What can a small protein do with a phenylalanine held out on a loop, with an aspartate right behind it? The target is bacterial endonuclease MutS2, or perhaps one domain of it, and that phenylalanine lies in the middle of the site. The binder is a minibinder of 91 residues, mostly helical. No bench experiment stands behind what follows: the structures are modelled, and each verdict comes from how a structure prediction model rates the interface.

Target sequence: MAVSCPECGHQYDVTLFQFGQAVTCDCGAVVRFGGAPRPGGSGPDGAIPDMVELPIDGILDLHAFDPADVRELLPEYLNACREKGIFRVRIIHGKGTGEMMKTVHALLVRLAEVESFALAGSREGGTGATIVLLKT

Starting binder: NNLERERKKREVEKYIFFLAQFAAVMKEEQKKFLNFKLGLLQWMLDRGYSDKELVEVIDDFIKEAEKRLKKNPKKLKIVKKYLEKMKKALQ

Co-folded model of the target and the binder:
Amino acid sequence: MAVSCPECGHQYDVTLFQFGQAVTCDCGAVVRFGGAPRPGGSGPDGAIPDMVELPIDGILDLHAFDPADVRELLPEYLNACREKGIFRVRIIHGKGTGEMMKTVHALLVRLAEVESFALAGSREGGTGATIVLLKT
Amino acid sequence: NNLERERKKREVEKYIFFLAQFAAVMKEEQKKFLNFKLGLLQWMLDRGYSDKELVEVIDDFIKEAEKRLKKNPKKLKIVKKYLEKMKKALQ
């Protein structure tokens, strides 16, 4: 996807506008990405929100994932938590049919880095979440 | 209509969030790539870009993911799955 300079028509890769910054074209015009005004930070020149840049904080929300995809994420997440010194992890899987919970528990049983796990207490998600204690 | 647009936005944001969790455990180069593309989609979504414009960016995202995740086909399959779900929600 490209953004055209309004004065000379030179095209710029949209990645140049990643944080809402303007680009000065070689012709001297100021090129901006995004025509419609939307308050969401520092206005049209604001940075792209970093809400999609998630920290490893010991909370993993799987409730709308396909259970088949979990084996590609859960072990790596737990290892990343251990590397950051986080040994108590909350896995949110939802209540639904219980398929996600069953998948999560089956994986946890097989992981050497897991010391124990149990369904969360009522203040931590109840039967919609599992608390995992990792080996130090 | 406004209710339909809000529902579409929330559904797309759900998949952005899931892929951001996926990106958080990837190697640095793949993480930067995914976070940038997901951030762009969120930014465009917040600014009311058309469904057509969003789908075009998602299609480009899929093509780039095929190149950058070539050595990791299981992760690529998952990334493509949720990007296709975004497109479906916008159509």

The phenylalanine is the target's F65, and the aspartate is D66. Around them lie a greasy patch (L54, L60, L73, Y77) and more acids (D61, D69, E72, E76). In the starting model, helix 1 of the binder covers the greasy patch, helix 4 brings lysines and a tyrosine to the acids, and helix 2 reaches V52, F33 and M1. Which of these contacts matter?

## F36Y + D46V

Is this pair of swaps, both on helix 2, likely to make the binder stickier toward the target?

No, it is likely unchanged, and the running best stays as it is. The binder's F36 rests on the target's Q18; as tyrosine it moves to M51. D46 touches nothing at first, while V46 finds L16 and V23. The whole pose shifts, and N35 loses E53. Contacts gained and lost may simply balance.

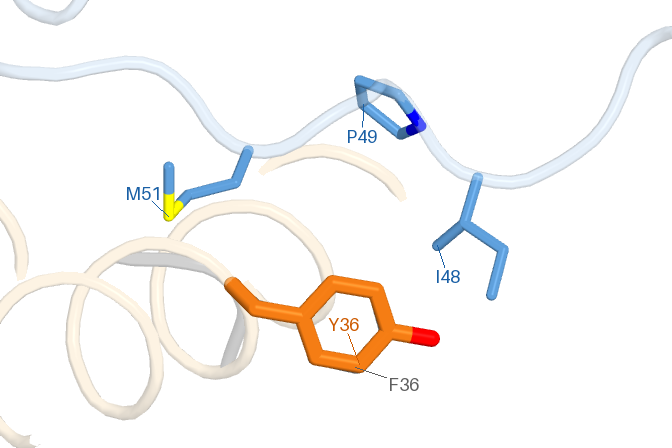
Close-up of F36Y near the target's I48, P49 and M51, with the old side chain gray, the new one orange, the target's residues blue, and the old binder laid onto the new pose. The close-ups each come from a single predicted structure, whose polar contacts are dashed; the text goes by what most predictions agree on, which may be fewer bonds.

## A20P + L40A

What is the predicted binding outcome when helix 1 takes a proline and helix 2 gives up a leucine?

A large reduction, so neither swap is kept. P20 still meets L54 and adds M51, but A40 exchanges F33 for I48, and the binder's F17 loses both L54 and D61. Proline is a poor fit inside a helix, and alanine is much smaller than leucine. Either could plausibly cause the fall, and the pair doesn't say which.

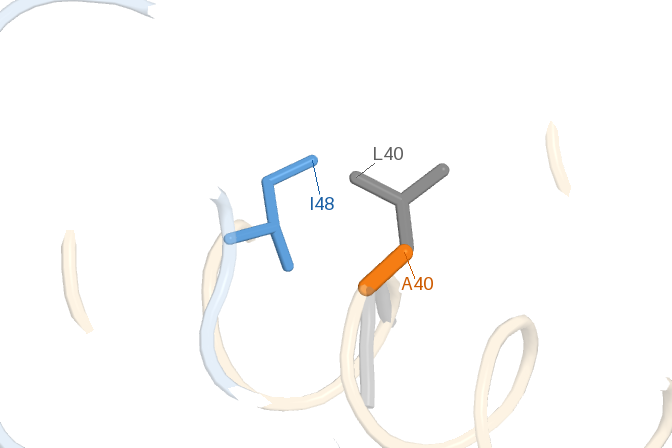
Close-up of L40A beside the target's I48, with the old binder laid onto the new pose.

## F17R + Y82I

In what direction, if any, would these swaps on helices 1 and 4 move binding to the target?

Downward, and far, by the model's reckoning; the running best stands. R17 keeps L54 but loses D61. Y82 starts with two hydrogen bonds, one to D66's backbone and one to D69, while I82 only grazes F65. Isoleucine's side chain cannot hydrogen-bond, which probably accounts for part of the loss, though F17R may share the blame.

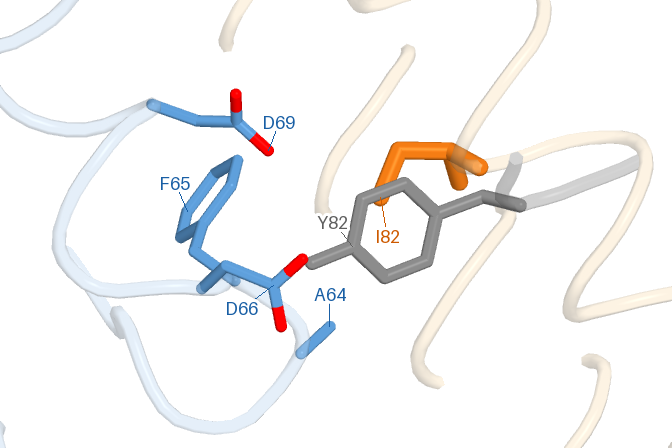
Close-up of Y82I with the target's A64, F65, D66 and D69.

## F18L + K81D

Is the binder likely to get stickier when F18 is trimmed to leucine and K81 turns from basic to acidic?

No, likely unchanged, and nothing is carried forward. L18 holds the same two neighbors as F18, A64 and F65, so the aromatic ring seems dispensable there. The surprise is on helix 4: K81 has salt bridges with D66 and D69, and D81 has no steady contact. Losing them ought to cost something. Y82 does settle against D69, but the contacts don't really explain the level result.

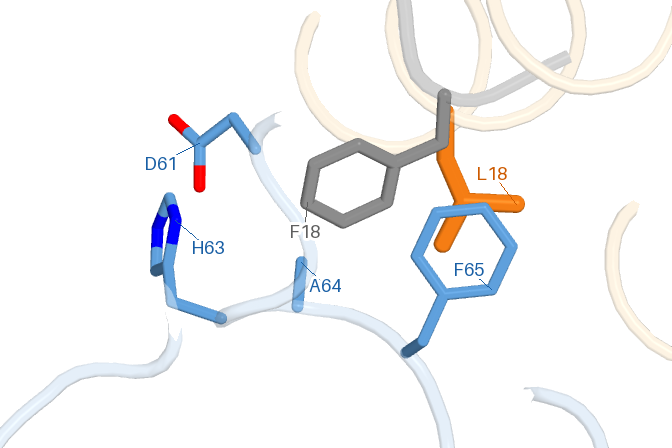
Close-up of F18L with the target's D61, H63, A64 and F65.

## L38Y + K75A

What is the predicted outcome of a bulkier residue on helix 2 and a lost charge on helix 4?

A reduction, so the running best is unchanged. L38 sits against V52, and Y38 hardly reaches it. K75 has a salt bridge with E76, while A75 touches nothing on the target. F22 also loses E72. Alanine carries no charge to offer E76, a likely part of the cost, but the two swaps can't be separated.

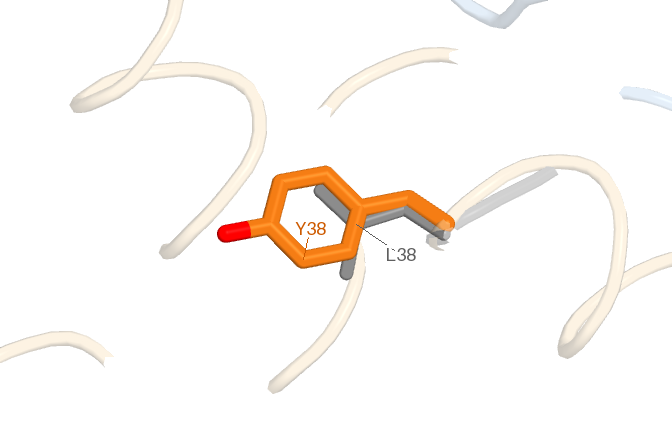
Close-up of L38Y, with the old binder laid onto the new pose and no target residue close enough to be drawn.

## F36V + Y49K

In what direction, if any, would a smaller residue at 36 and a lysine in the nearby loop move binding?

No direction; the prediction stays put, and so does the running best. V36 leaves Q18 for M51, just as Y36 does. Position 49 has no steady contact before or after. The pose shifts, and K14 picks up A64. A ring at 36 seems not to be essential, since a much smaller greasy side chain finds a neighbor too.

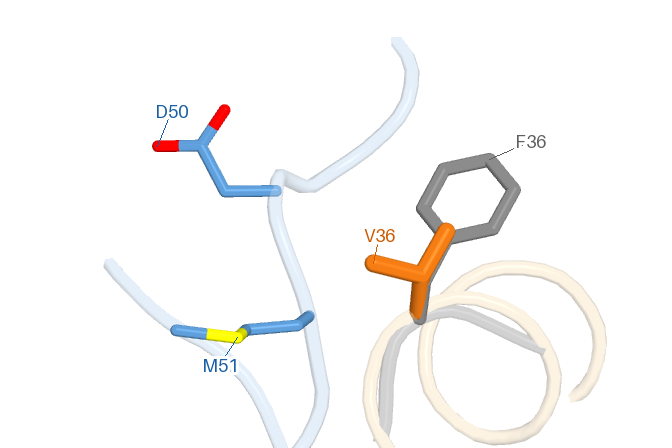
Close-up of F36V near the target's D50 and M51, with the old binder laid onto the new pose.

## N35H + K75R

Is the binder likely to be stickier with histidine at 35 and arginine at 75?

No, likely less sticky, and both swaps are dropped. Yet look at the contacts: H35 keeps V52 and E53 and adds a hydrogen bond to V52's backbone, and R75 keeps the salt bridge with E76. On paper nothing is lost. The contacts don't explain this drop, a useful warning against judging a design by counting them.

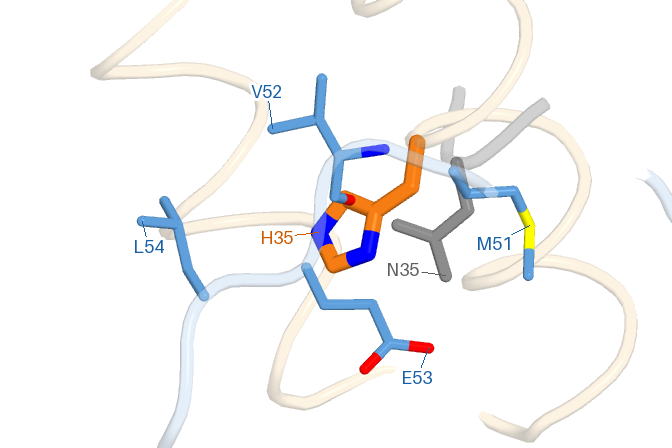
Close-up of N35H with the target's M51, V52, E53 and L54.

## Q21E + N35K

What happens to predicted binding when Q21, midway along helix 1, becomes an acid and N35 becomes a base?

A large reduction; the running best holds. Q21 normally lies against L54 and L60 and hydrogen-bonds to D61's backbone. With both swaps in place, the model no longer commits to one way of docking, so no new contacts can be trusted. A negative charge brought near D61 is a plausible culprit, but N35K changes at the same time.

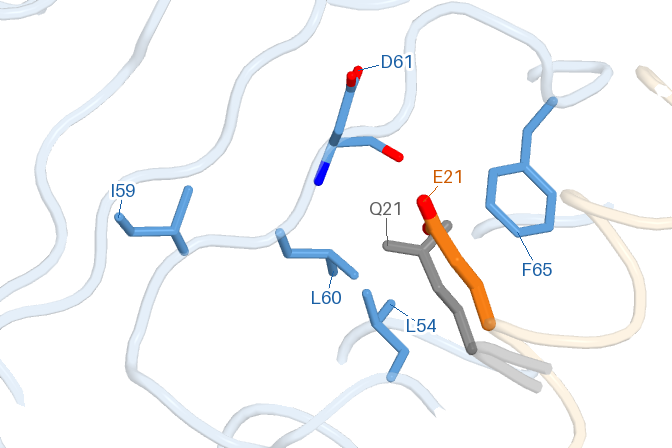
Close-up of Q21E with the target's L54, I59, L60, D61 and F65.

## Q21H + I78H

In what direction, if any, do two histidines, one on helix 1 and one on helix 4, move binding?

Downward, the model expects, so neither is kept. H21 still meets L54 and adds F65 and L73, but it gives up L60 and the hydrogen bond to D61's backbone. H78 keeps E72 and loses D69. The pose shifts, and Y82 drops its bond to D66's backbone. Losing polar contacts at D61 and D66 probably outweighs the new greasy ones.

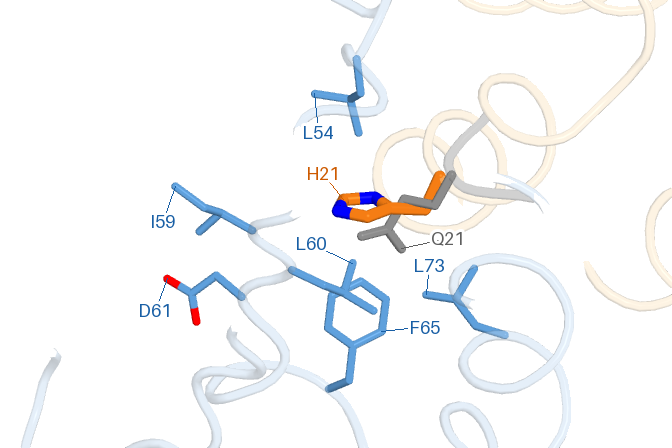
Close-up of Q21H with the target's L54, I59, L60, D61, F65 and L73.

## V25I + F36N

Is a slightly larger residue at 25, paired with a polar one at 36, likely to make the binder stickier?

No, likely unchanged, and the running best stays. I25 keeps V25's neighbors, E76 and Y77, and its extra carbon comes with a new contact at L73. N36 leaves Q18 and only brushes I48. A small gain on helix 1 may be offsetting a small loss on helix 2, but the pair can't show that.

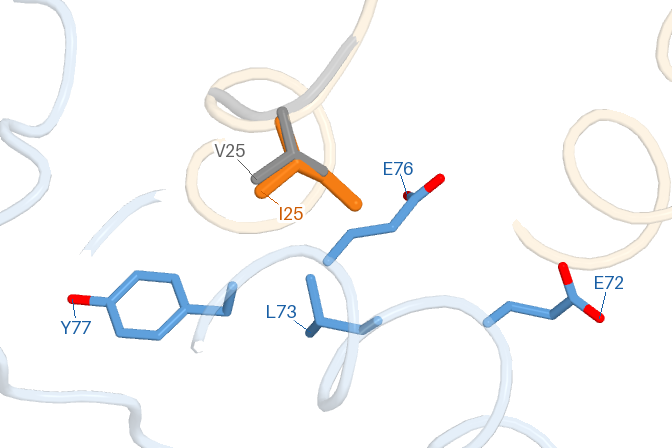
Close-up of V25I with the target's E72, L73, E76 and Y77, and the old binder laid onto the new pose.

## A24L + V25I

What is the predicted outcome when V25I returns, this time beside a leucine at 24?

An improvement, and both swaps join the running best. A24 only skims L54 and I56, while L24 sits firmly against L54 and Y77. I25 again reaches L73, E76 and Y77. More greasy bulk against a greasy patch is the likely reason. V25I made no difference beside F36N, which hints at A24L, though A24L is never tried alone.

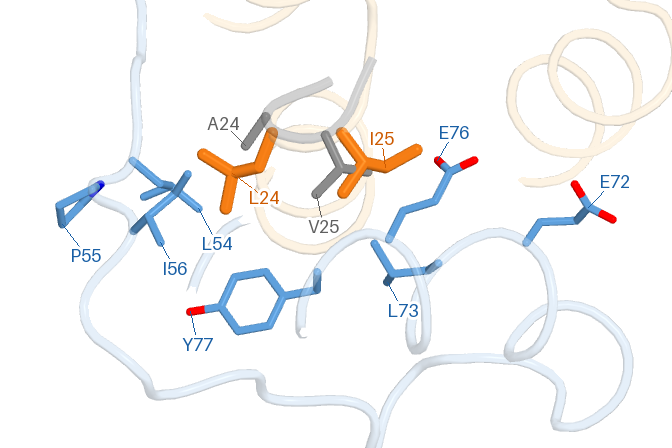
Close-up of V25I and A24L with the target's L54, P55, I56, E72, L73, E76 and Y77.

## Q21Y + F36V

In what direction, if any, would these swaps move the new running best?

Downward, by prediction, so it stays as it is. Y21 keeps L54 and L60 but loses D61, hydrogen bond included. V36 has no steady contact this time. The pose shifts, and L24 trades Y77 for E53. K31 gains a salt bridge with E53, apparently not enough to compensate. Tyrosine is much larger than glutamine and may not fit where Q21 reaches D61.

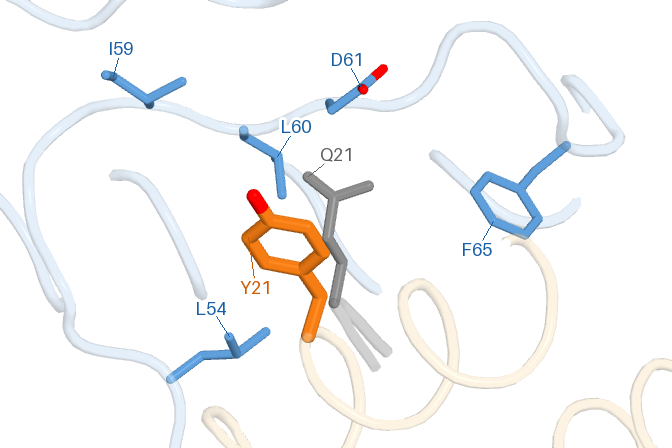
Close-up of Q21Y with the target's L54, I59, L60, D61 and F65.

## F18A + N72E

Is the binder likely to be stickier if F18 shrinks to alanine and N72, in a loop, turns acidic?

Yes, likely much stickier, and both swaps are carried forward. A18 still touches F65, with far less bulk. E72 of the binder touches nothing on the target, just like N72. Elsewhere K85 gains a salt bridge with D66, a pairing of opposite charges that may contribute. How the credit divides between the two swaps stays open.

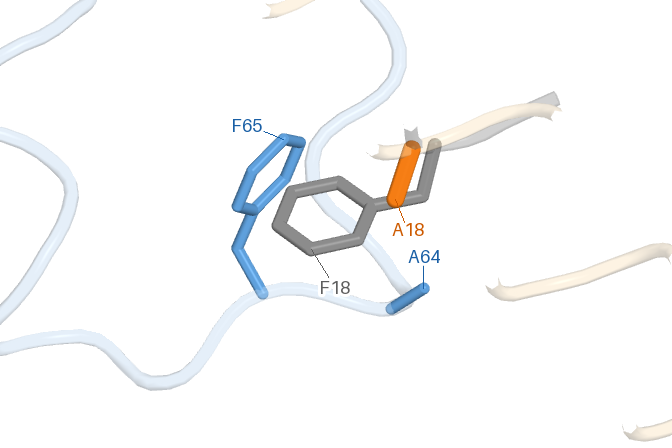
Close-up of F18A with the target's A64 and F65.

## I25H + L40M

What is the predicted outcome of a polar ring at 25 and a methionine at 40?

A large reduction, and the running best is untouched. M40 keeps both of L40's neighbors, V14 and F33. H25 gains a hydrogen bond to E76 but loses L73 and Y77. A polar side chain suits that greasy spot poorly, which is the likelier cause, though L40M isn't cleared.

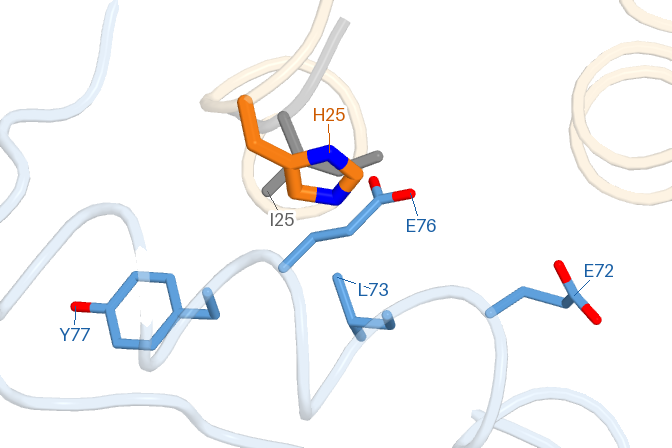
Close-up of I25H with the target's E72, L73, E76 and Y77.

## F22L + Y82H

In what direction, if any, do a smaller residue at 22 and a histidine at 82 move binding?

No direction; the predicted level holds, and the swaps are set aside. L22 loses E72 and merely skims L73. H82 gives up Y82's bonds to D66's backbone and D69 but makes one to A64's backbone, and stays against F65. K75 adds a salt bridge with E72. Histidine can still hydrogen-bond, as isoleucine cannot, which may be why this design holds up.

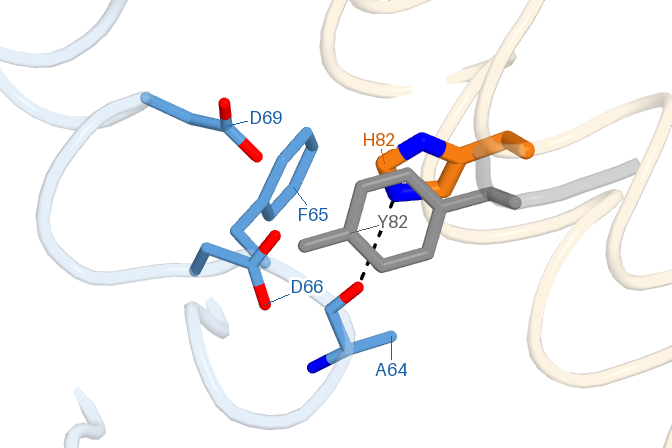
Close-up of Y82H with the target's A64, F65, D66 and D69.

## N35L + G39Q

Is helix 2 likely to hold the target more tightly with leucine at 35 and glutamine at 39?

No, likely unchanged, so the running best remains. L35 has the same neighbors as N35, M51 and E53. Q39 gains plenty: F19, M51 and a hydrogen bond to V52's backbone. But the pose shifts, the binder's Q21 loses L54, and L24 loses Y77. New contacts on helix 2 seem to be paid for on helix 1.

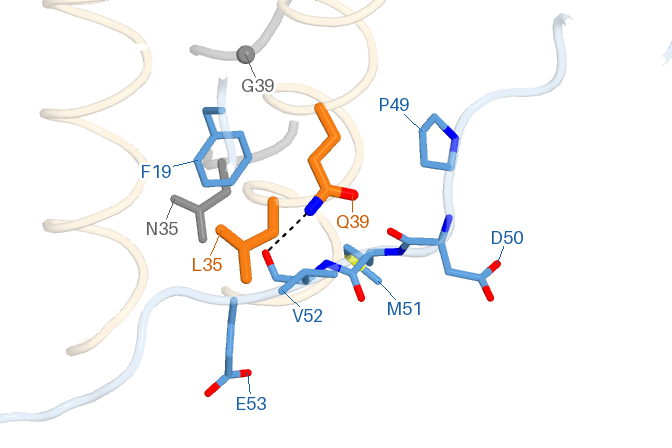
Close-up of N35L and G39Q with the target's F19, P49, D50, M51, V52 and E53.

## Q21A + L24A

What is the predicted outcome of cutting two helix 1 side chains back to alanine?

A reduction, and neither swap is kept. A21 loses L54, L60 and D61, along with its hydrogen bond, and finds only F65. A24 goes back to skimming L54 and I56, without Y77. Alanine is too short to replace either side chain's contacts, a likely reason for the fall, but the shares can't be divided.

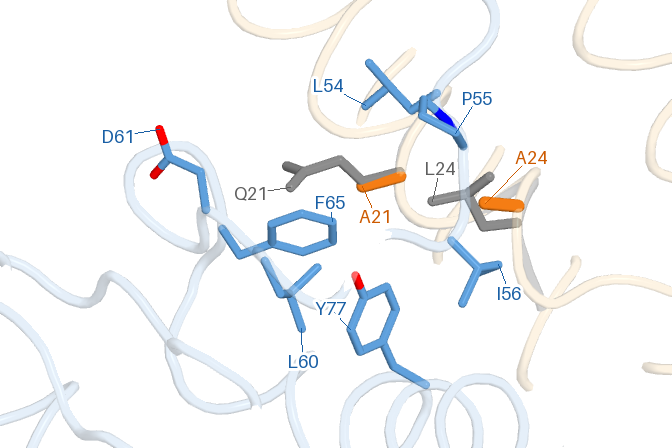
Close-up of Q21A and L24A with the target's L54, P55, I56, L60, D61, F65 and Y77.

## Where it ends

Which design finishes on top? The one made by F18A + N72E, which also carries A24L + V25I. It is predicted to bind far better than the start.

Final binder: NNLERERKKREVEKYIFALAQFALIMKEEQKKFLNFKLGLLQWMLDRGYSDKELVEVIDDFIKEAEKRLKKEPKKLKIVKKYLEKMKKALQ

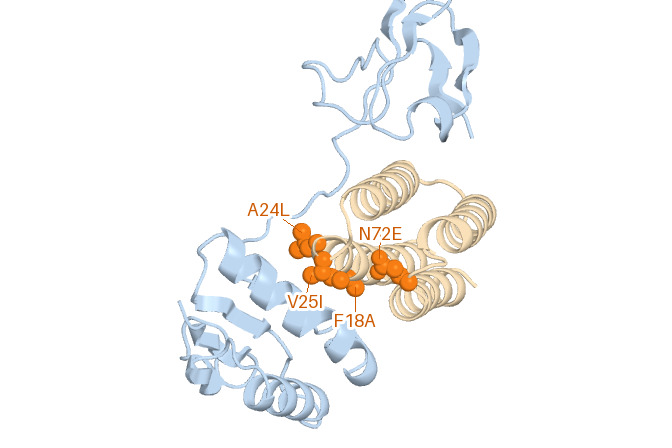
The whole final complex, target pale blue and binder pale orange, with the side chains that differ from the start as orange spheres.

## What this target wants from a binder

What, then, do the predictions favor? Along helix 1, they favor greasy side chains against L54, L73 and Y77: leucine at 24 and isoleucine at 25, with histidine at 25 best avoided. At 21 they favor glutamine, which combines contact with L54 and L60 and a hydrogen bond to D61's backbone. Glutamate, histidine, tyrosine and alanine all come with a drop there, though always beside a second swap. At 18, facing F65, small seems enough: leucine holds level, and alanine is part of the largest gain. Arginine at 17 and proline at 20 both appear in steep falls and look like poor bets.

On helix 4, the acids D66, D69, E72 and E76 suggest basic partners, and the final model has K74, K75, K81 and K85 facing them. The evidence is uneven: losing K75's charge accompanies a drop, but so does the arginine that keeps it, and K81D costs nothing visible. At 82, a side chain that can hydrogen-bond looks safer than a purely greasy one.

Helix 2 is more forgiving at 36, where tyrosine, valine and asparagine each appear in a design that holds level. Leucine at 40, against F33, is better left alone, since both replacements come with steep falls, never in isolation. And a new contact is worth little if the pose must shift and loosen helix 1 to make it.